Researcher: How does a nanobody grip a surface where greasy helical side chains lie among charged and polar groups, which are costly to strip of water? The site is on a Pseudomonas CobQ/CobB/MinD/ParA nucleotide binding domain-containing protein.

Target: MKQVSKSVFNRKSIIIHNDKGGVGKSTVTINLTEAIRRATGLEDYLVVDTDPQETVNDYYDERDELGLDTPEYIARKSAILSYVQKVAHKHSFIMFDTQGADGSSSREIMTFADYMIVPVNTSGIVVNKLESLLDKVALAKANNPNMTVFIVFNMVAKSCKSLLKTYRKGVQEILDNLLAKYETNSVEAKIHICESYISHKPALYDEMVKGRNIFELAEGKSLDPRLEYEALLAEISEIVSLEMEVAA

Starting nanobody: QVQLVESGGGLVQAGGSLRLSCAASGAKLPIQFMTWFRQAPGKEREFVAAVTYSGEYTTYLPSVKGRFTISRDNAKNTVYLQMSSLKPEDTAVYYCGGALSGLNGIAGRYDYWGQGTQVTVSS

Modelled complex:
């Protein structure tokens, strides 16, 4: 397994975003954060829940009540830039979970985030809705050109795994057409459609309501969910490391 | 080599206005976060104003809010500080700083610094 470099995540901010519901944003927020901690040893990170439903905040409340290792976390819905300005020096990285609908807090975070993770699912994708999401990604990139974006297929059913190459090609074609309007391409714009994906495992992920993460719940069961998050993290680390070489 | 060069400083009467510019040259990547600082003789460096790449989000030192406006022109790789209602207390060397990472810029960790431009406000 390729090593995940601490420098890829240390002093970085990450937003998990899709304005469509039912794509598993909170689950990705929780489990990717834990994957980063496990791979890098970064301990002084902050999780910011900007969603009015506070699903991520409630998860960490439950975890803390159980006496489990819990990061610093906060629910915050406005004035994000000025808040981060006060606290960023204290944290190794900051993870943002956003509301499912396009909101002012998500738009504000996109102007300064270092990475954006865009989970998408394979079910019920309508071409014009995917175009709307990708246009918002392209606009966010126009307003934050140094941000690296990762589009990740989430909740992938076993029956859909053979179609992933086709779905990735379709997403890439739509993205290429949209980026032409900004006189750029996905490589220059640092927008990546990940090879890594997260399987649909509702029985396992539903158990997270008791303050456990996928690494804790998967022990003694299927290894696939843990390995999927580790592969995603390794892919992100490799892409960012290559970008750092080009920037140098 | 990336260089930030400030200009537009000078001597001005209290109540007057100045516009500072900070031009970036040699950058291979856009400078995501741009900031103005100032330092008066015998005092520590003080944050003044910051702006994100889009220009949409700004923050200000409370004592200058409403009097100073930060803006940027990305086509020229230049950030501006429009200063009005100047007071003798605003006398300082003004520096710009730039960060390639948004979070680093917000946290005060800059990749590039300018040489500064003197602003003197006479009473």
């Amino acid at each position: 397994m390729k090593q995940v470099s601490k420098s890829v995540f240390n002093r970085k901010s990450i937003i998990i975003h899709n304005d469509k519901g039912g794509v598993g944003k909170s689950t990705v927020t929780i489990n990717l954060t834990e994957a980063i901690r496990r791979a890098t040893g970064l301990e002084d990170y902050l999780v910011v829940d900007t969603d009015p439903q506070e699903t991520v905040n409630d998860y960490y409340d439950e975890r803390d009540e159980l006496g489990l290792d819990t990061p610093e976390y906060i629910a915050r819905k406005s004035a994000i830039l000025s808040y981060v300005q006060k606290v960023a020096h204290k944290h190794s990285f900051i993870m943002f979970d956003t509301q499912g609908a396009d909101g002012s807090s998500s738009r504000e975070i996109m102007t300064f985030a270092d990475y954006m993770i865009v989970p998408v699912n394979t079910s019920g994708i309508v071409v014009n809705k995917l175009e709307s999401l990708l246009d918002k990604v392209a606009l966010a990139k126009a307003n934050n050109p140094n941000m690296t974006v990762f589009i990740v297929f989430n909740m992938v059913a076993k029956s859909c795994k053979s179609l992933l190459k086709t779905y990735r090609k379709g997403v890439q074609e739509i993205l290429d057409n949209l980026l032409a309007k900004y006189e750029t391409n996905s490589v220059e714009a640092k927008i990546h459609i990940c090879e890594s994906y997260i399987s649909h495992k509702p029985a396992l992920y539903d158990e997270m309501v008791k303050g456990r993460n996928i690494f804790e719940l998967a022990e003694g069961k299927s290894l696939d969910p843990r390995l999927e998050y580790e592969a995603l993290l390794a892919e992100i680390s490799e892409i960012v490391s290559l970008e750092m070489e080009v920037a140098a | 080599q990336v260089q930030l060069v400030e200009s537009g400083g000078g001597l001005v009467q209290a109540g007057g206005s100045l516009r500072l510019s900070c031009a970036a040259s040699g950058a291979k990547l856009p400078i995501q976060f741009m900031t103005w600082f100032r330092q008066a003789p015998g005092k520590e460096r003080e944050f003044v104003a910051a702006v994100t790449y889009s220009g949409e989000y700004t923050t200000y030192l409370p004592s200058v809010k409403g009097r100073f406006t930060i803006s940027r022109d990305n086509a020229k790789n230049t950030v501006y500080l429009q200063m009005s209602s100047l007071k003798p207390e605003d006398t300082a060397v003004y520096y710009c700083g730039g960060a390639l990472s948004g979070l680093n810029g917000i946290a005060g960790r800059y990749d590039y610094w300018g040489q500064g431009t003197q602003v003197t406000v006479s009473s």

Modeller: It needs to cover the nonpolar patches and offer partners to the polar groups it buries. All structures and binding effects here are computed, with no binder made or tested. Numbering runs sequentially along each chain, without an antibody scheme.

Researcher: How does Y53F, in the binder's CDR2, compare with the starting design in affinity?

Modeller: It is predicted to match it closely. Either ring rests against the target's P145, so the hydroxyl seems dispensable. The starting design remains the running best.

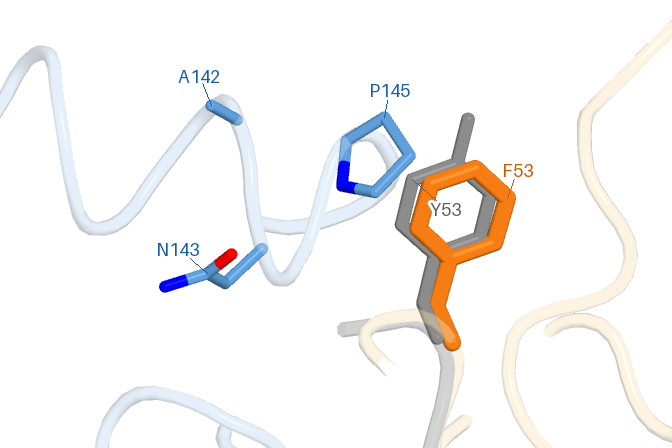
Y53F near target A142, N143 and P145, with the old side chain gray, the new one orange and target residues blue. Only one of the repeated predictions is pictured each time, with dashes for its possible hydrogen bonds; the description keeps to bonds found in a majority of the models.

Researcher: With Q32N+R109A, is binding tightened or loosened?

Modeller: Loosened, by the look of the prediction. In CDR1, Q32 hydrogen-bonds to the target's N144 and the backbone of T111. The shorter asparagine keeps only the N144 bond. In CDR3, alanine gives up R109's contact with target R11. Either loss could be responsible.

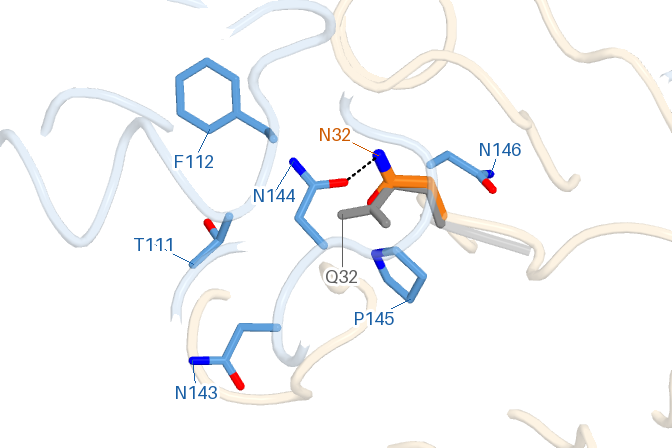
Q32N beside target T111, N144 and their neighbours.

Researcher: Is L103H, in CDR3, a neutral change?

Modeller: No, it is predicted to be beneficial, and becomes the running best. Like leucine, histidine lies against the target's R11, K12, S13 and I94. It adds a hydrogen bond to S13 and a backbone-to-backbone bond with F112, although binder G102 loses its bond to target D114. A flat ring may suit this partly polar recess.

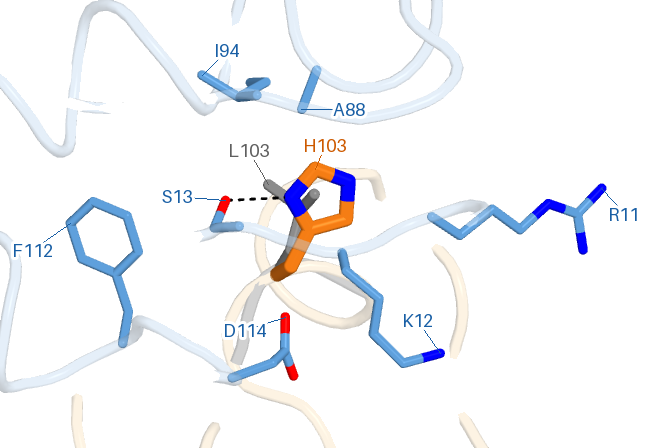
L103H among target R11, K12, S13, I94 and F112.

Researcher: How does S101W compare with the running best?

Modeller: It falls far short in predicted affinity. This CDR3 serine hydrogen-bonds to target D114, whereas tryptophan merely presses against it. Binder H103 also loses its backbone bond to F112, and gains elsewhere do not compensate. Covering a carboxylate with a bulky ring while removing its partner is probably costly.

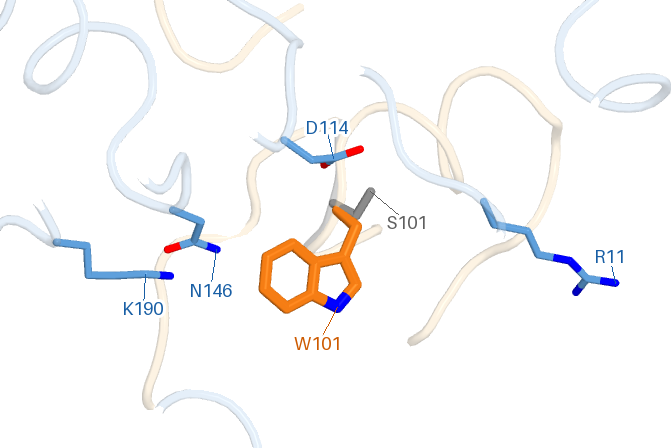
S101W with target R11, D114, N146 and K190.

Researcher: Does L29I+L100A tighten or loosen binding?

Modeller: The prediction is looser binding, which the contacts do little to explain. CDR1 residue 29 only grazes the target either way, and CDR3 residue 100 keeps its backbone bond to target N146. The leucines might help shape their loops.

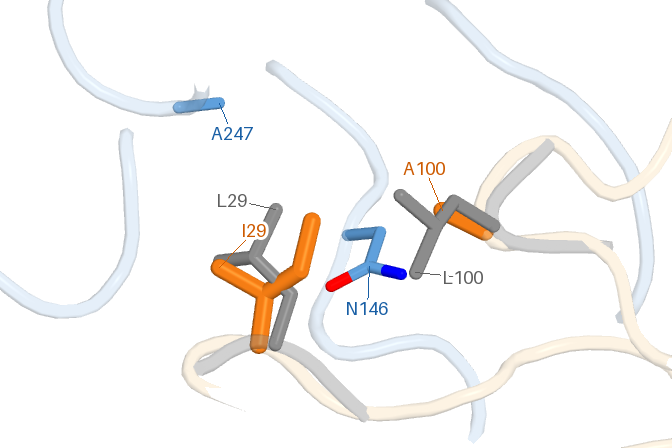
L29I+L100A near target N146 and A247.

Researcher: Is Q32D+Y53I neutral for binding?

Modeller: No, it is predicted to be severely detrimental. In the running best, Q32 lies against target N144, and Y53 against N143 and P145. The variant has no reliable modelled placement, so its contacts are unknown. A new charge at 32 or the missing ring at 53 could be the cause.

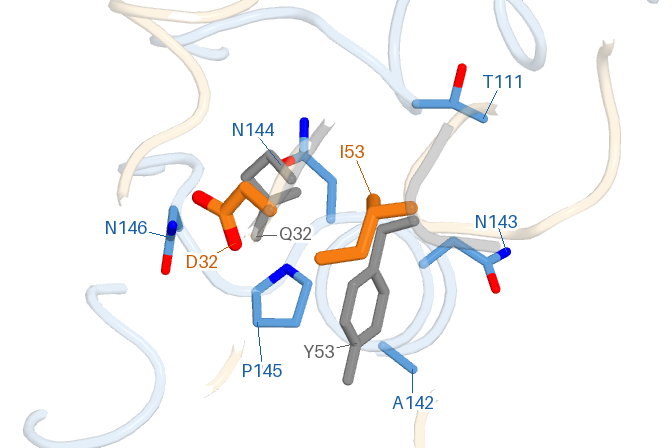
Q32D+Y53I laid onto the earlier design's pose, near target T111, N143, N144 and P145.

Researcher: Where does Y53F+H103F stand against the running best?

Modeller: It outperforms it in the prediction, and both mutations carry forward. F53 keeps the contact with target P145 but loses N143. F103 gives up histidine's bonds to S13 and F112, yet extends its packing to the target's A88 and F93. Its backbone now bonds to D114, as does that of binder G102. Since Y53F alone was neutral earlier, the likelier source is F103 filling the recess more fully.

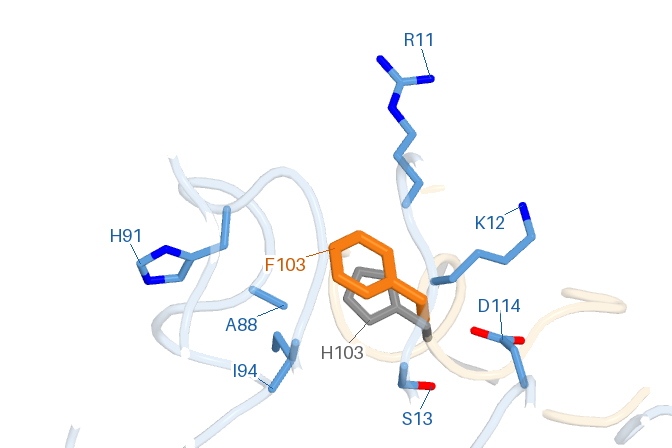
H103F among target R11, K12, S13, A88, I94 and D114.

Researcher: With S54T+Y57I in CDR2, is binding tighter or looser?

Modeller: Looser, as modelled. Threonine keeps serine's contact with target N143. Isoleucine still meets E108 and T111, but trades tyrosine's contact with R107 for L81. A long ring with a polar tip may suit that charged helix better, though the mutations cannot be separated.

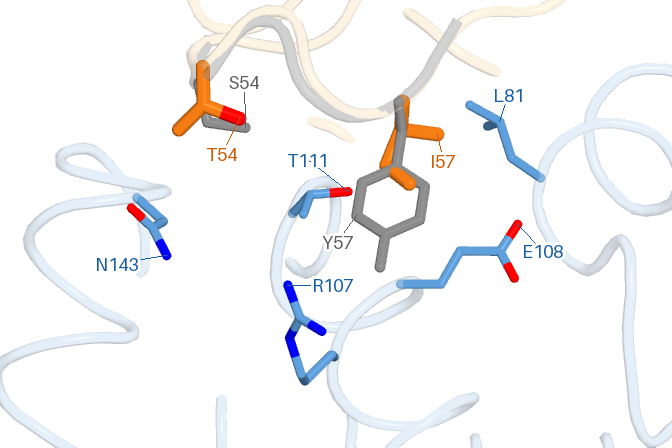
S54T+Y57I beside target L81, R107, E108, T111 and N143.

Researcher: Is S101H+R109Q a neutral change?

Modeller: No, the expected loss of affinity is large. Histidine hardly reaches target D114, so serine's hydrogen bond disappears, and glutamine only brushes R11. The lost bond echoes S101W, but the mutation at 109 may contribute too.

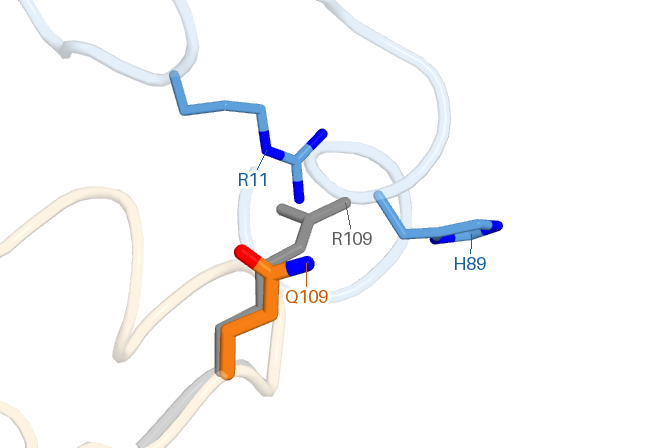
R109Q near target R11 and H89.

Researcher: How does Y57D+S101K compare in affinity?

Modeller: It is predicted to fall far below the running best, with no dependable binding geometry. The mutations remove the ring lying on target R107, E108 and T111, and the hydroxyl bonded to D114. On paper, aspartate could pair with R107 and lysine with D114, but opposite charges need the right geometry, and aspartate could also repel E108.

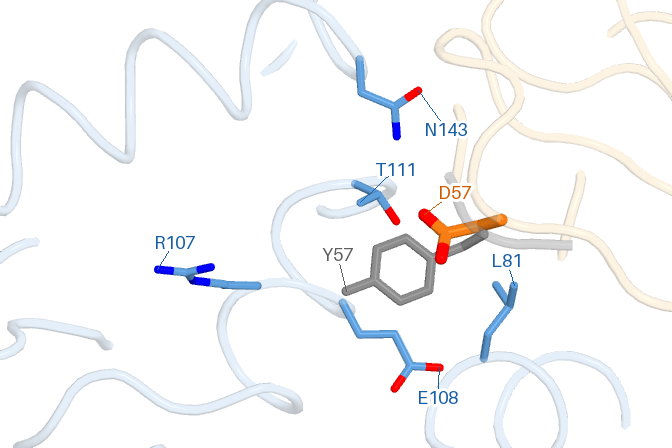
Y57D near target R107, E108 and T111.

Researcher: Does L29T+S54H tighten binding or loosen it?

Modeller: It appears to loosen it in the model. Binder residue 29 still just skims target N146, while H54 keeps the N143 contact and adds a hydrogen bond to the backbone of A142. These contacts don't explain the decline, but they show that an added bond is no guarantee of improvement.

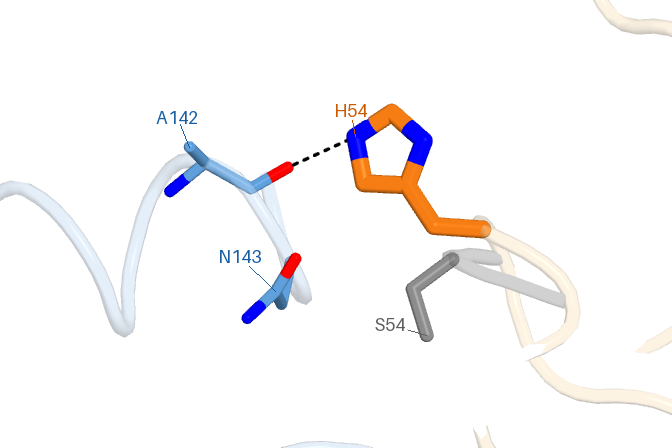
S54H beside target A142 and N143.

Researcher: Is F33I+Y110P neutral?

Modeller: No, it is computed to be beneficial, and becomes the running best. In CDR1, F33 rests on target L81, whereas isoleucine only grazes T111 and F112. CDR3 residue 110 has no lasting target contact in either form. Around them, the binder's framework F47 gains contact with Q85, I106 shifts from A88 to L81, and T59 moves its hydrogen bond from Q85 to S82. The smaller side chain may let neighbours settle, or proline may stiffen the loop, but neither is isolated.

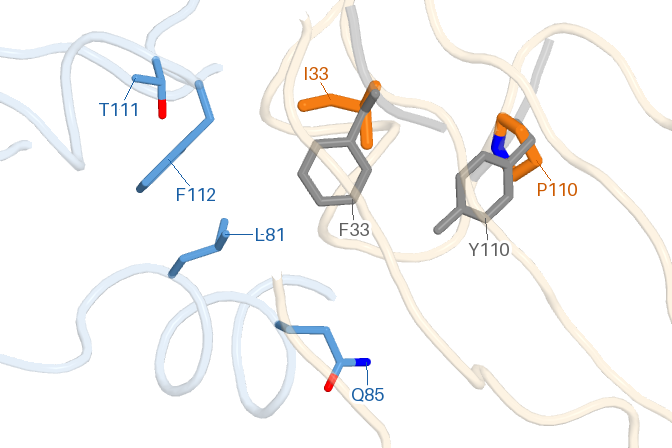
F33I+Y110P with target L81, Q85, T111 and F112.

Researcher: How does R109Y measure up to the running best?

Modeller: Predicted affinity is about level, so R109 stays. Tyrosine keeps the packing on target R11, adds H89 and removes a close pairing of positive charges. That repulsion therefore seems a minor liability, or its relief is offset.

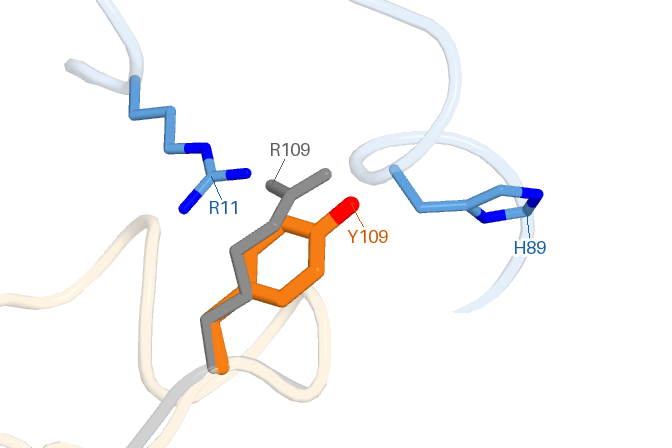
R109Y beside target R11 and H89.

Researcher: With I106V+A107L in CDR3, is binding tightened or loosened?

Modeller: Greatly loosened, according to the prediction. Valine touches the same target residues as isoleucine: L81, V84, Q85 and F112. Leucine keeps alanine's A88 contact and adds H89, while binder R109 loses R11. Valine may underfill the hydrophobic patch, or leucine may crowd the helix, though the contacts alone don't settle it.

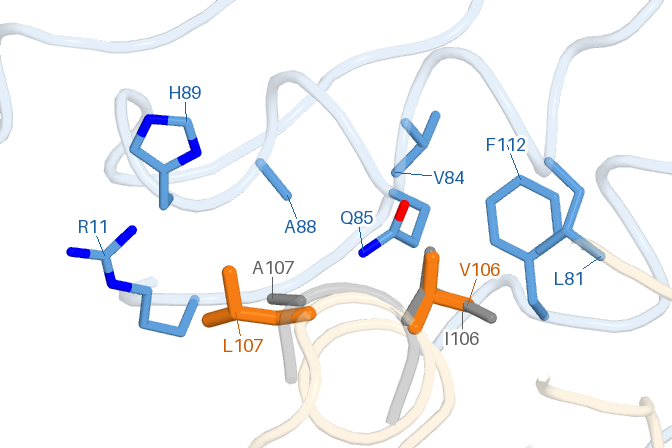
I106V+A107L against target L81, V84, Q85, A88, H89 and F112.

Researcher: Is F103Y neutral as far as binding goes?

Modeller: Yes, it is predicted to be neutral, so F103 stays. Tyrosine adds hydrogen bonds to the backbone of target A88 and H91, but loses the F93 contact and the backbone bond to D114. The gains and losses plausibly cancel.

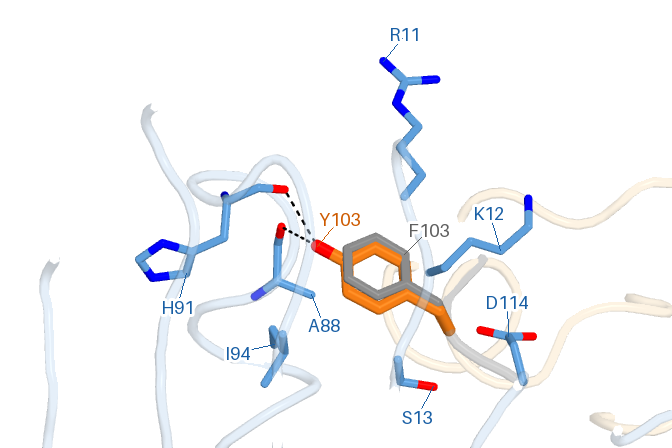
F103Y among target R11, K12, S13, A88, H91, I94 and D114.

Researcher: Which design is best overall?

Modeller: The one carrying F33I+Y53F+L103F+Y110P. It is predicted to bind far better than the start, with a confidently modelled interface.

Final nanobody: QVQLVESGGGLVQAGGSLRLSCAASGAKLPIQIMTWFRQAPGKEREFVAAVTFSGEYTTYLPSVKGRFTISRDNAKNTVYLQMSSLKPEDTAVYYCGGALSGFNGIAGRPDYWGQGTQVTVSS

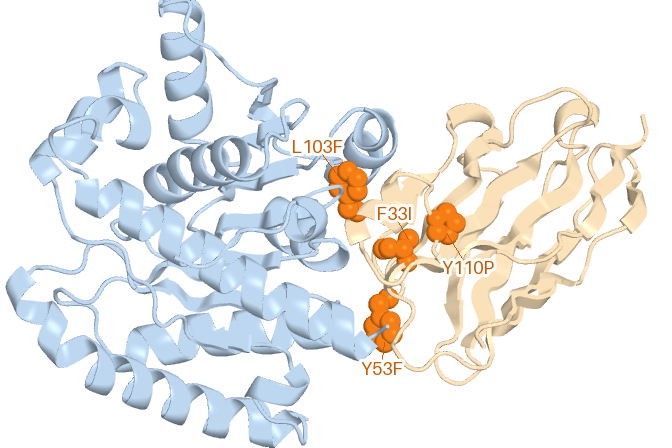
The final complex, with the target pale blue, the binder pale orange and side chains that differ from the start as orange spheres.

Researcher: What does this target want from a binder?

Modeller: In CDR3, the predictions favor an aromatic ring at 103, phenylalanine or tyrosine, in the recess by the target's R11, S13, A88 and I94. They favor a small hydrogen-bonding serine at 101 for target D114, helped by the backbone of binder residues 102 and 103. Binder I106 covers the hydrophobic patch with a small A107 beside it, and 109 accepts arginine or tyrosine.

In the other loops, they favor keeping Q32 for its reach to target T111 and N144, a ring at 53 against P145, and Y57 along the charged helix, where binder E56 pairs with R107. I33 and P110 are favored together. The support for 32, 57, 106 and 107 comes from paired mutations, so it is less certain.

The predictions discourage bulk at 101, shortening Q32, replacing the CDR2 rings with smaller side chains, and adding charges just because an opposite charge is nearby.